Researcher: The target is a bacterial Bro-N domain-containing protein, possibly just one domain of it, and the binder is an 83-residue minibinder.

The target sequence is MSESTKVAVFENKQIRKTIHNGEWWFVINDVIQALTDSADPAQYFKRMKSRDFELKKLIEQGGVQFVPPLRLDVDTAGGRQKVYNWNAEGIFRRIQSIPSLKAESFKPWLAKVLRQIHALSFERAEVLYD

The starting binder is SEREKALLEYKYKIAQADTYLYLSEYEGLKNRIAKLEKKVKEEGGSEEDEAEIARLKALAEEASKKKEAAEKEMEERNRRRRQ

Modelled complex:
Amino acid sequence: MSESTKVAVFENKQIRKTIHNGEWWFVINDVIQALTDSADPAQYFKRMKSRDFELKKLIEQGGVQFVPPLRLDVDTAGGRQKVYNWNAEGIFRRIQSIPSLKAESFKPWLAKVLRQIHALSFERAEVLYD
Amino acid sequence: SEREKALLEYKYKIAQADTYLYLSEYEGLKNRIAKLEKKVKEEGGSEEDEAEIARLKALAEEASKKKEAAEKEMEERNRRRRQ
């Protein structure tokens, strides 16, 4: 079941996101463009993806399930299309290797956004079920 | 119950976000230290550069402690949500 497309704003750059299996997923090309201003985000993604084998090994040794990038339905200028997304953990684990001043501000920004979203969900669940 | 399961899940996700926040702070400090240490090694450093390295190292140690505490909280929340 496809979900509506929402937007998060990082330093005036829009990053599309959608909910999948109760979790927020973010459009990979938007993340890469926000962090690197790359003219070819697909090629940048390919380079990051080549490291997934080692990342999977490291993450699962730590008892955390590795989640690969997923193609999810997202609104685009050309209509609704399946594009690659990362969940939040996938972003945090992968962007640590990006040598960018924007990556240093992006990580705490994303952590705070997610914390606020889940804190609000907790408060609403507490109220509705009391 | 569904309520109890949902509350446990959100608590876990909040702890996870805190872990990412403190990890990000720690790594940012480590990167700043490495950059300044490289400058000192390659170009010679001032007394101000050495003082700044020491200050950043103290902040990184504090951030490392916060990160470790957040990781322990995340692990505890993960155990509780899986029960």

Where do they meet?

Modeller: The binder's first helix lies along a mostly helical surface of the target, running from F92 and K107 past R115 and H118 to F122 and Y129. All structures and outcomes here are computed predictions, not experimental measurements. Each round mutates the template, meaning the best design so far.

Researcher: We begin with E27A. The binder's E27 forms a salt bridge with the target's K107. What happens?

Modeller: The mutation is predicted to weaken binding. Alanine only grazes the target's Q96, and the binder's D18 stops packing against target R115. Losing the charge pair is the likely cost.

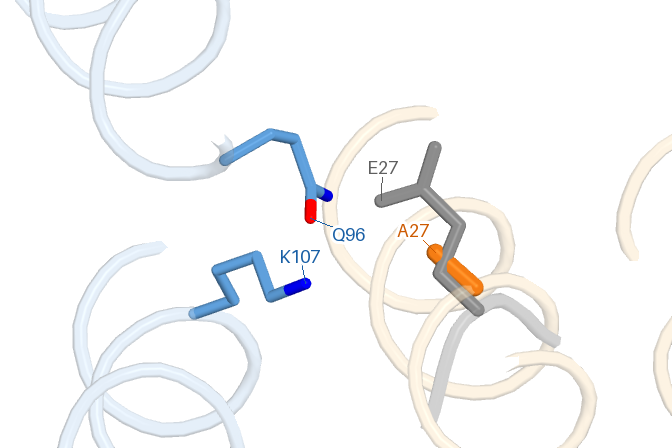
E27A near target Q96 and K107, with the old side chain gray, the new one orange and target residues blue. In every panel, a dashed line is a polar contact in that particular model; only those that persist from model to model count as bonds in the text.

Researcher: What about E27K, reversing the charge of that same glutamate?

Modeller: It comes out behind in the prediction, with no reliable placement for the variant. Like alanine, lysine cannot pair with the target's K107, and it may also repel it. E27 stays.

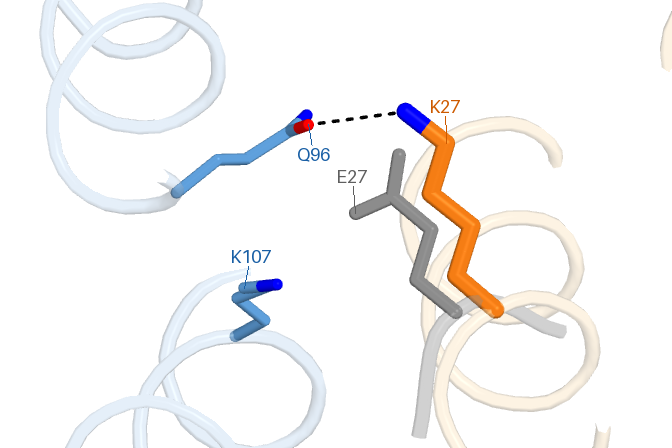
E27K with target residues Q96 and K107.

Researcher: The binder's L21 rests against the target's P108, A111 and K112. How does L21N fare?

Modeller: Predicted binding is greatly reduced, and the model cannot settle on a bound arrangement. Asparagine is small and polar, so it probably makes a poor cover for the nonpolar surface of proline and alanine.

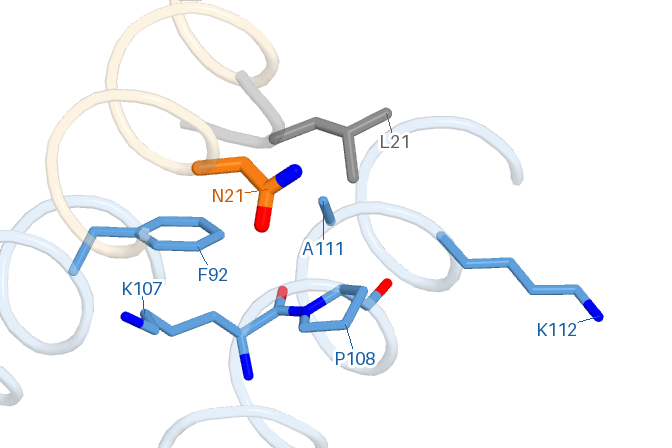
L21N among target residues F92, K107, P108, A111 and K112.

Researcher: Next is K13V. The binder's lysine lies against target H118 and hydrogen-bonds to the backbone of target G22.

Modeller: That variant is less likely to bind, by the model, and its position on the target is uncertain. Valine has neither lysine's reach nor a side-chain hydrogen-bond donor, which may explain the result.

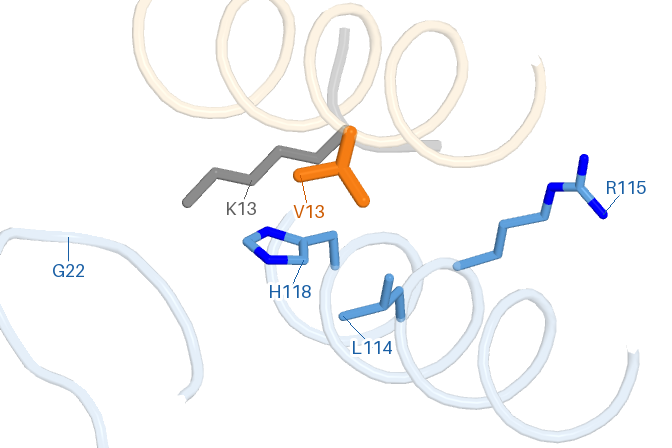
K13V beside target G22, L114, R115 and H118.

Researcher: And Y10W? The binder's tyrosine packs against the target's S121 and F122.

Modeller: Predicted affinity falls. No dependable structure of the complex emerges, so I can only suggest that the larger ring system fits this spot less well. The template is still the starting design.

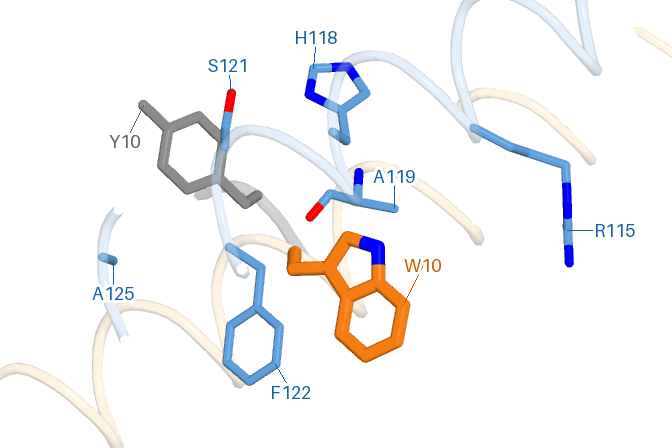
Y10W with target residues including H118, S121 and F122.

Researcher: The binder's A6 has no consistent contact with the target. What does A6V do?

Modeller: It is predicted to strengthen binding. Valine reaches the target's Y129, while binder Y10 picks up target A125 and binder N31 packs against target E104. The extra methyl groups plausibly bridge a gap to the aromatic ring. V6 enters the template.

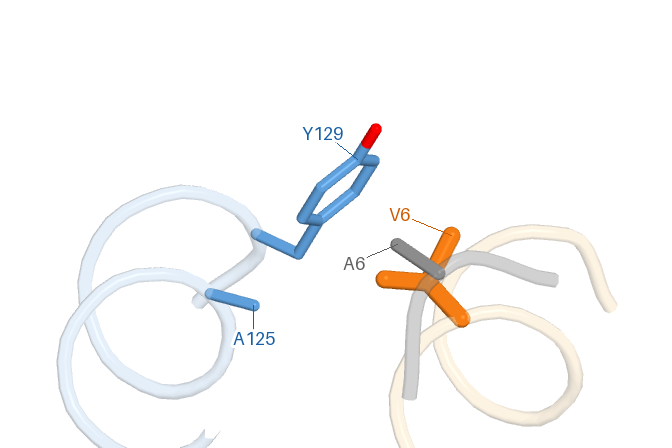
A6V next to target A125 and Y129.

Researcher: Now E2N together with L7I. The binder's E2 just brushes target Y129, and its L7 lies against target F122, A125 and E126.

Modeller: The pair comes out far behind in the prediction. N2 has no lasting contact, and I7 keeps F122 and E126 but loses A125. Contacts also change farther along the helix, where binder A17 loses target R115. Isoleucine branches closer to the backbone and may seat the helix differently, but I can't separate the two mutations. Neither is kept.

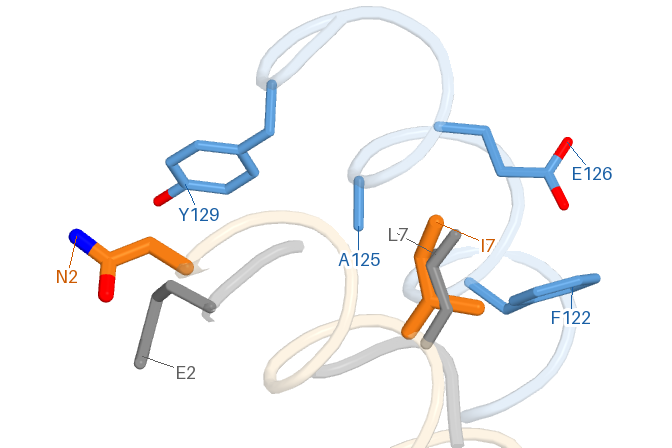
E2N and L7I with target F122, A125, E126 and Y129.

Researcher: What about A17L? That binder alanine sits against the target's L114 and R115.

Modeller: Predicted affinity rises. Leucine keeps those neighbours and extends to the target's F92 and A111, probably filling a hydrophobic hollow that alanine leaves partly empty. The binder also shifts: its R3 forms a salt bridge with target E126, and its V6 gains target F122 and A125, while its L7 lets go of A125 and E126. The template now carries V6 and L17.

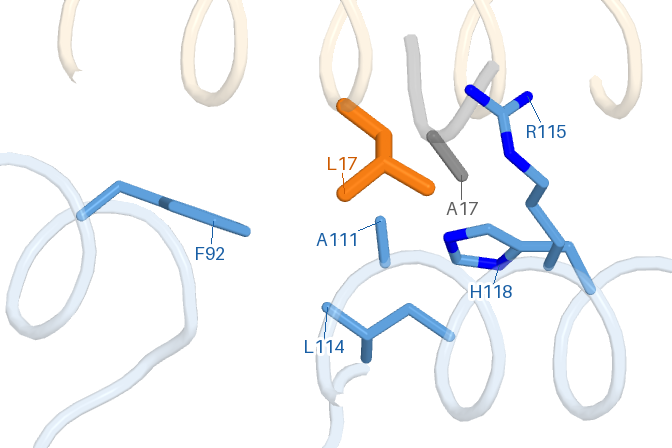
A17L among target F92, A111, L114, R115 and H118.

Researcher: The next round combines Y10E and I14W. In this template, binder Y10 lies against target H118, A119 and F122, and binder I14 against target R115 and H118.

Modeller: Together they are predicted to weaken binding sharply. E10 hydrogen-bonds to H118 and touches S121 and F122, while W14 adds A119 to isoleucine's partners. Elsewhere, binder V6 loses target F122 and binder L21 loses target F92. Giving up tyrosine's ring could hurt, as could wedging in a tryptophan, and this round doesn't tell those apart.

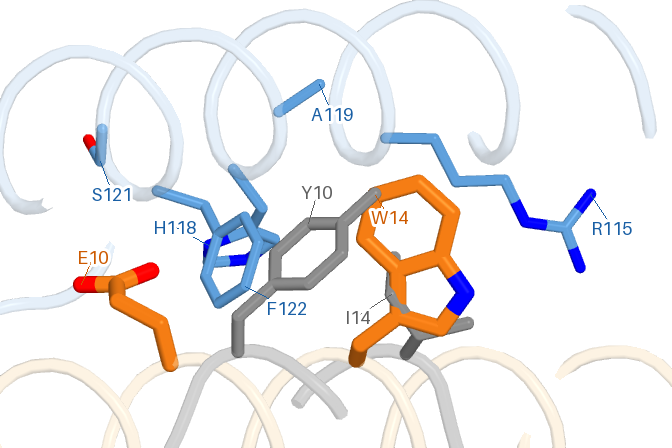
Y10E and I14W against target R115, H118, A119, S121 and F122.

Researcher: Suppose Y10W alone goes onto this template, where the tyrosine has those same partners.

Modeller: Predicted binding is reduced, as it was on the starting design. This time the tryptophan can be placed: it packs against the target's H118 and F122 and hydrogen-bonds to the H118 backbone, but misses A119. Tyrosine's shape seems to matter more than an added hydrogen bond, so Y10 remains.

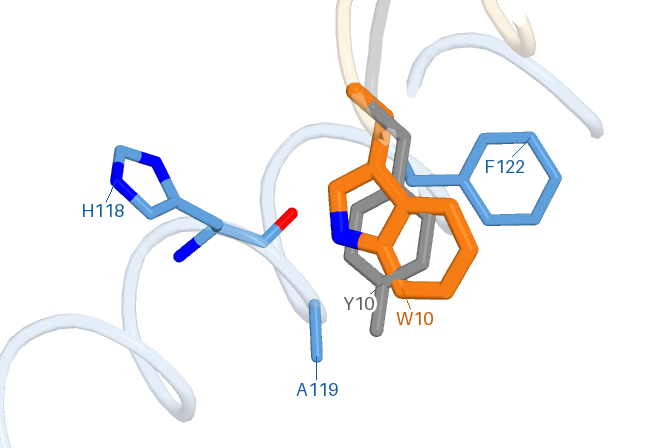
Y10W beside target H118, A119 and F122.

Researcher: How about D18N with E25Y? The binder's D18 has a salt bridge to target R115, and its E25 only skims target K107.

Modeller: The model makes this variant less likely to bind. N18 holds R115 through a hydrogen bond, and Y25 still hardly meets K107. Among other changes, binder I14 loses R115 and binder Y20 loses its hydrogen bond to target E89. Trading a charge pair for a neutral interaction is a plausible cause, though the tyrosine may contribute. Both mutations are dropped.

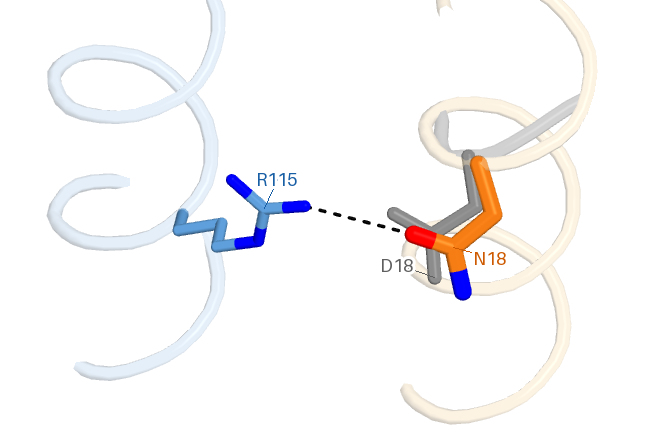
D18N with the target's R115.

Researcher: Then L17R and L23T. Binder L17 nestles among target F92, A111, L114 and R115, while binder L23 makes only glancing contact with target R93.

Modeller: Predicted affinity falls steeply, and the model finds no convincing way to seat the binder. I suspect the arginine, which would bring a positive charge into a largely hydrophobic hollow beside R115. Without L23T on its own, that remains an inference. The template keeps both leucines.

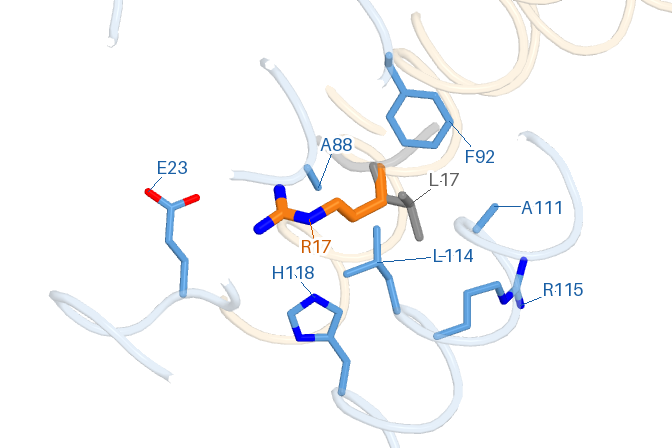
L17R among target residues including F92, A111, L114 and R115.

Researcher: The binder's R3 packs against the target's E126 and forms a salt bridge with it. What does R3V give?

Modeller: A large reduction in predicted binding. Valine settles against the target's Y129, and the binder's V6 loses its own contact with that ring. So the mutation probably costs a charge pair while merely changing which valine meets Y129. R3 is retained.

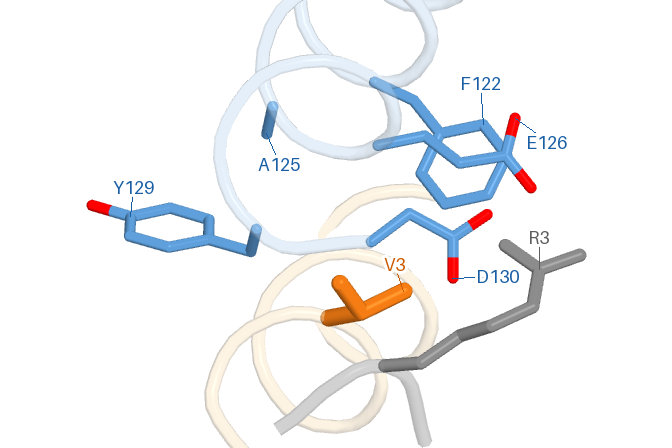
R3V near target F122, A125, E126, Y129 and D130.

Researcher: Back at binder position 21, the leucine now touches target F92 and K107. What about L21Y?

Modeller: Predicted binding is essentially unchanged. Tyrosine keeps those partners and adds the target's P108 and A111, and binder E27 forms a salt bridge with target R93. The contacts don't explain why there is no gain. Set beside L21N, this suggests that the position needs a sizeable hydrophobic surface, which either leucine or tyrosine supplies. The template keeps L21.

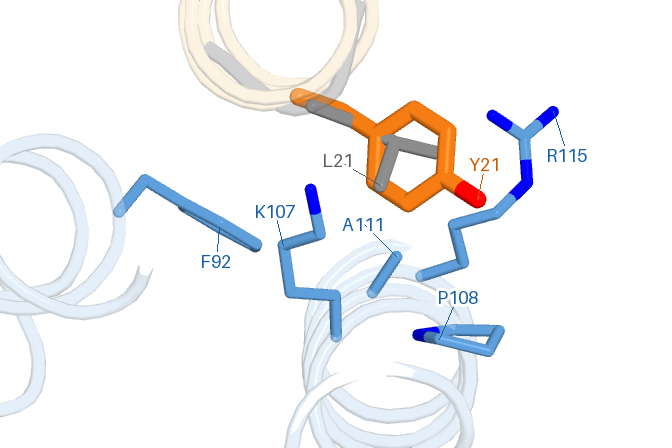
L21Y with target F92, K107, P108, A111 and R115.

Researcher: The binder's Y20 lies against target E89 and F92 and hydrogen-bonds to E89. How does Y20R do?

Modeller: It is much less likely to bind, by the model, and no trustworthy bound structure results. Arginine could in principle pair with E89, but it probably cannot replace an aromatic ring against F92, and the target's nearby R93 may repel it. The mutation is discarded.

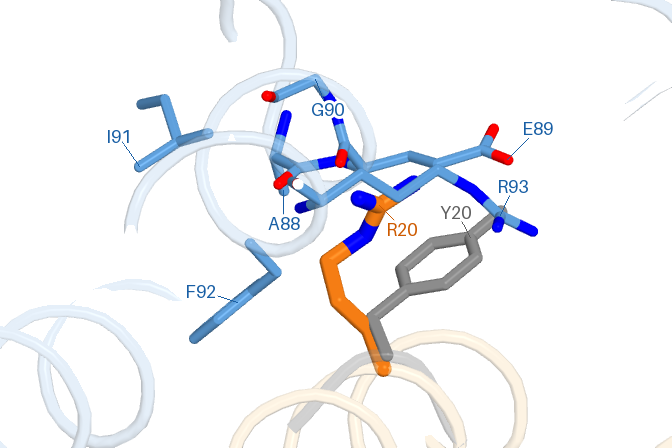
Y20R, laid onto the earlier design's pose, near target residues including E89, F92 and R93.

Researcher: And Y20W with E25Q? They replace that same tyrosine and the binder glutamate that skims target K107.

Modeller: This pair comes out ahead in the prediction. W20 gives up the hydrogen bond but packs against the target's A88 as well as E89 and F92. Q25 only brushes target E104 and K107. Meanwhile, binder S24 gains hydrogen bonds to K107, and binder L21 reaches target A111. The broader aromatic surface is an appealing explanation, but neither mutation appears alone, so the credit belongs to the pair. Both join the template.

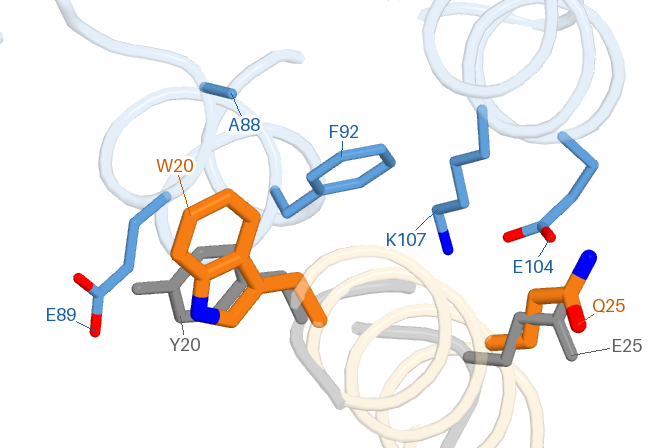
Y20W and E25Q with target A88, E89, F92, E104 and K107.

Researcher: Which design is best overall?

Modeller: The one carrying A6V, A17L, Y20W and E25Q. Its predicted binding is greatly improved over the start, and the model is confident of its interface.

Its sequence is SEREKVLLEYKYKIAQLDTWLYLSQYEGLKNRIAKLEKKVKEEGGSEEDEAEIARLKALAEEASKKKEAAEKEMEERNRRRRQ

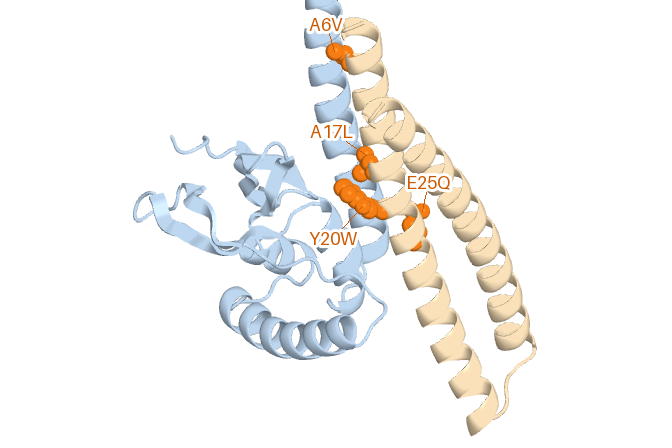
The whole final complex, with the target pale blue, the binder pale orange and side chains that differ from the start as orange spheres.

Researcher: So what does this target want from a binder?

Modeller: The predictions favor a helix with a well-fitted hydrophobic face. On the binder, that means valine at 6 against target F122, A125 and Y129, tyrosine at 10 over H118, A119 and F122, and leucine at 17 among F92, A111, L114 and R115. An aromatic ring at 20 and leucine or tyrosine at 21 cover the area around target F92. Binder L7 and I14 complete the face, though their replacements appear only in pairs.

Along the edges, the predictions favor long or complementary charged side chains. Binder R3 pairs with the target's acidic end, at D130 in the final design, K13 lies against target H118, and D18 pairs with target R115. Binder S24 hydrogen-bonds to target K107. Glutamate is preferred at 27 on the starting design, although its salt bridge is absent from the final interface.

The predictions argue against valine at binder positions 3 or 13, tryptophan at 10, arginine at 20, asparagine at 21 and, less certainly, arginine at 17. Added bulk seems to pay where it reaches uncovered nonpolar surface, as at 6 and 17, but extra contacts alone do not ensure better predicted binding.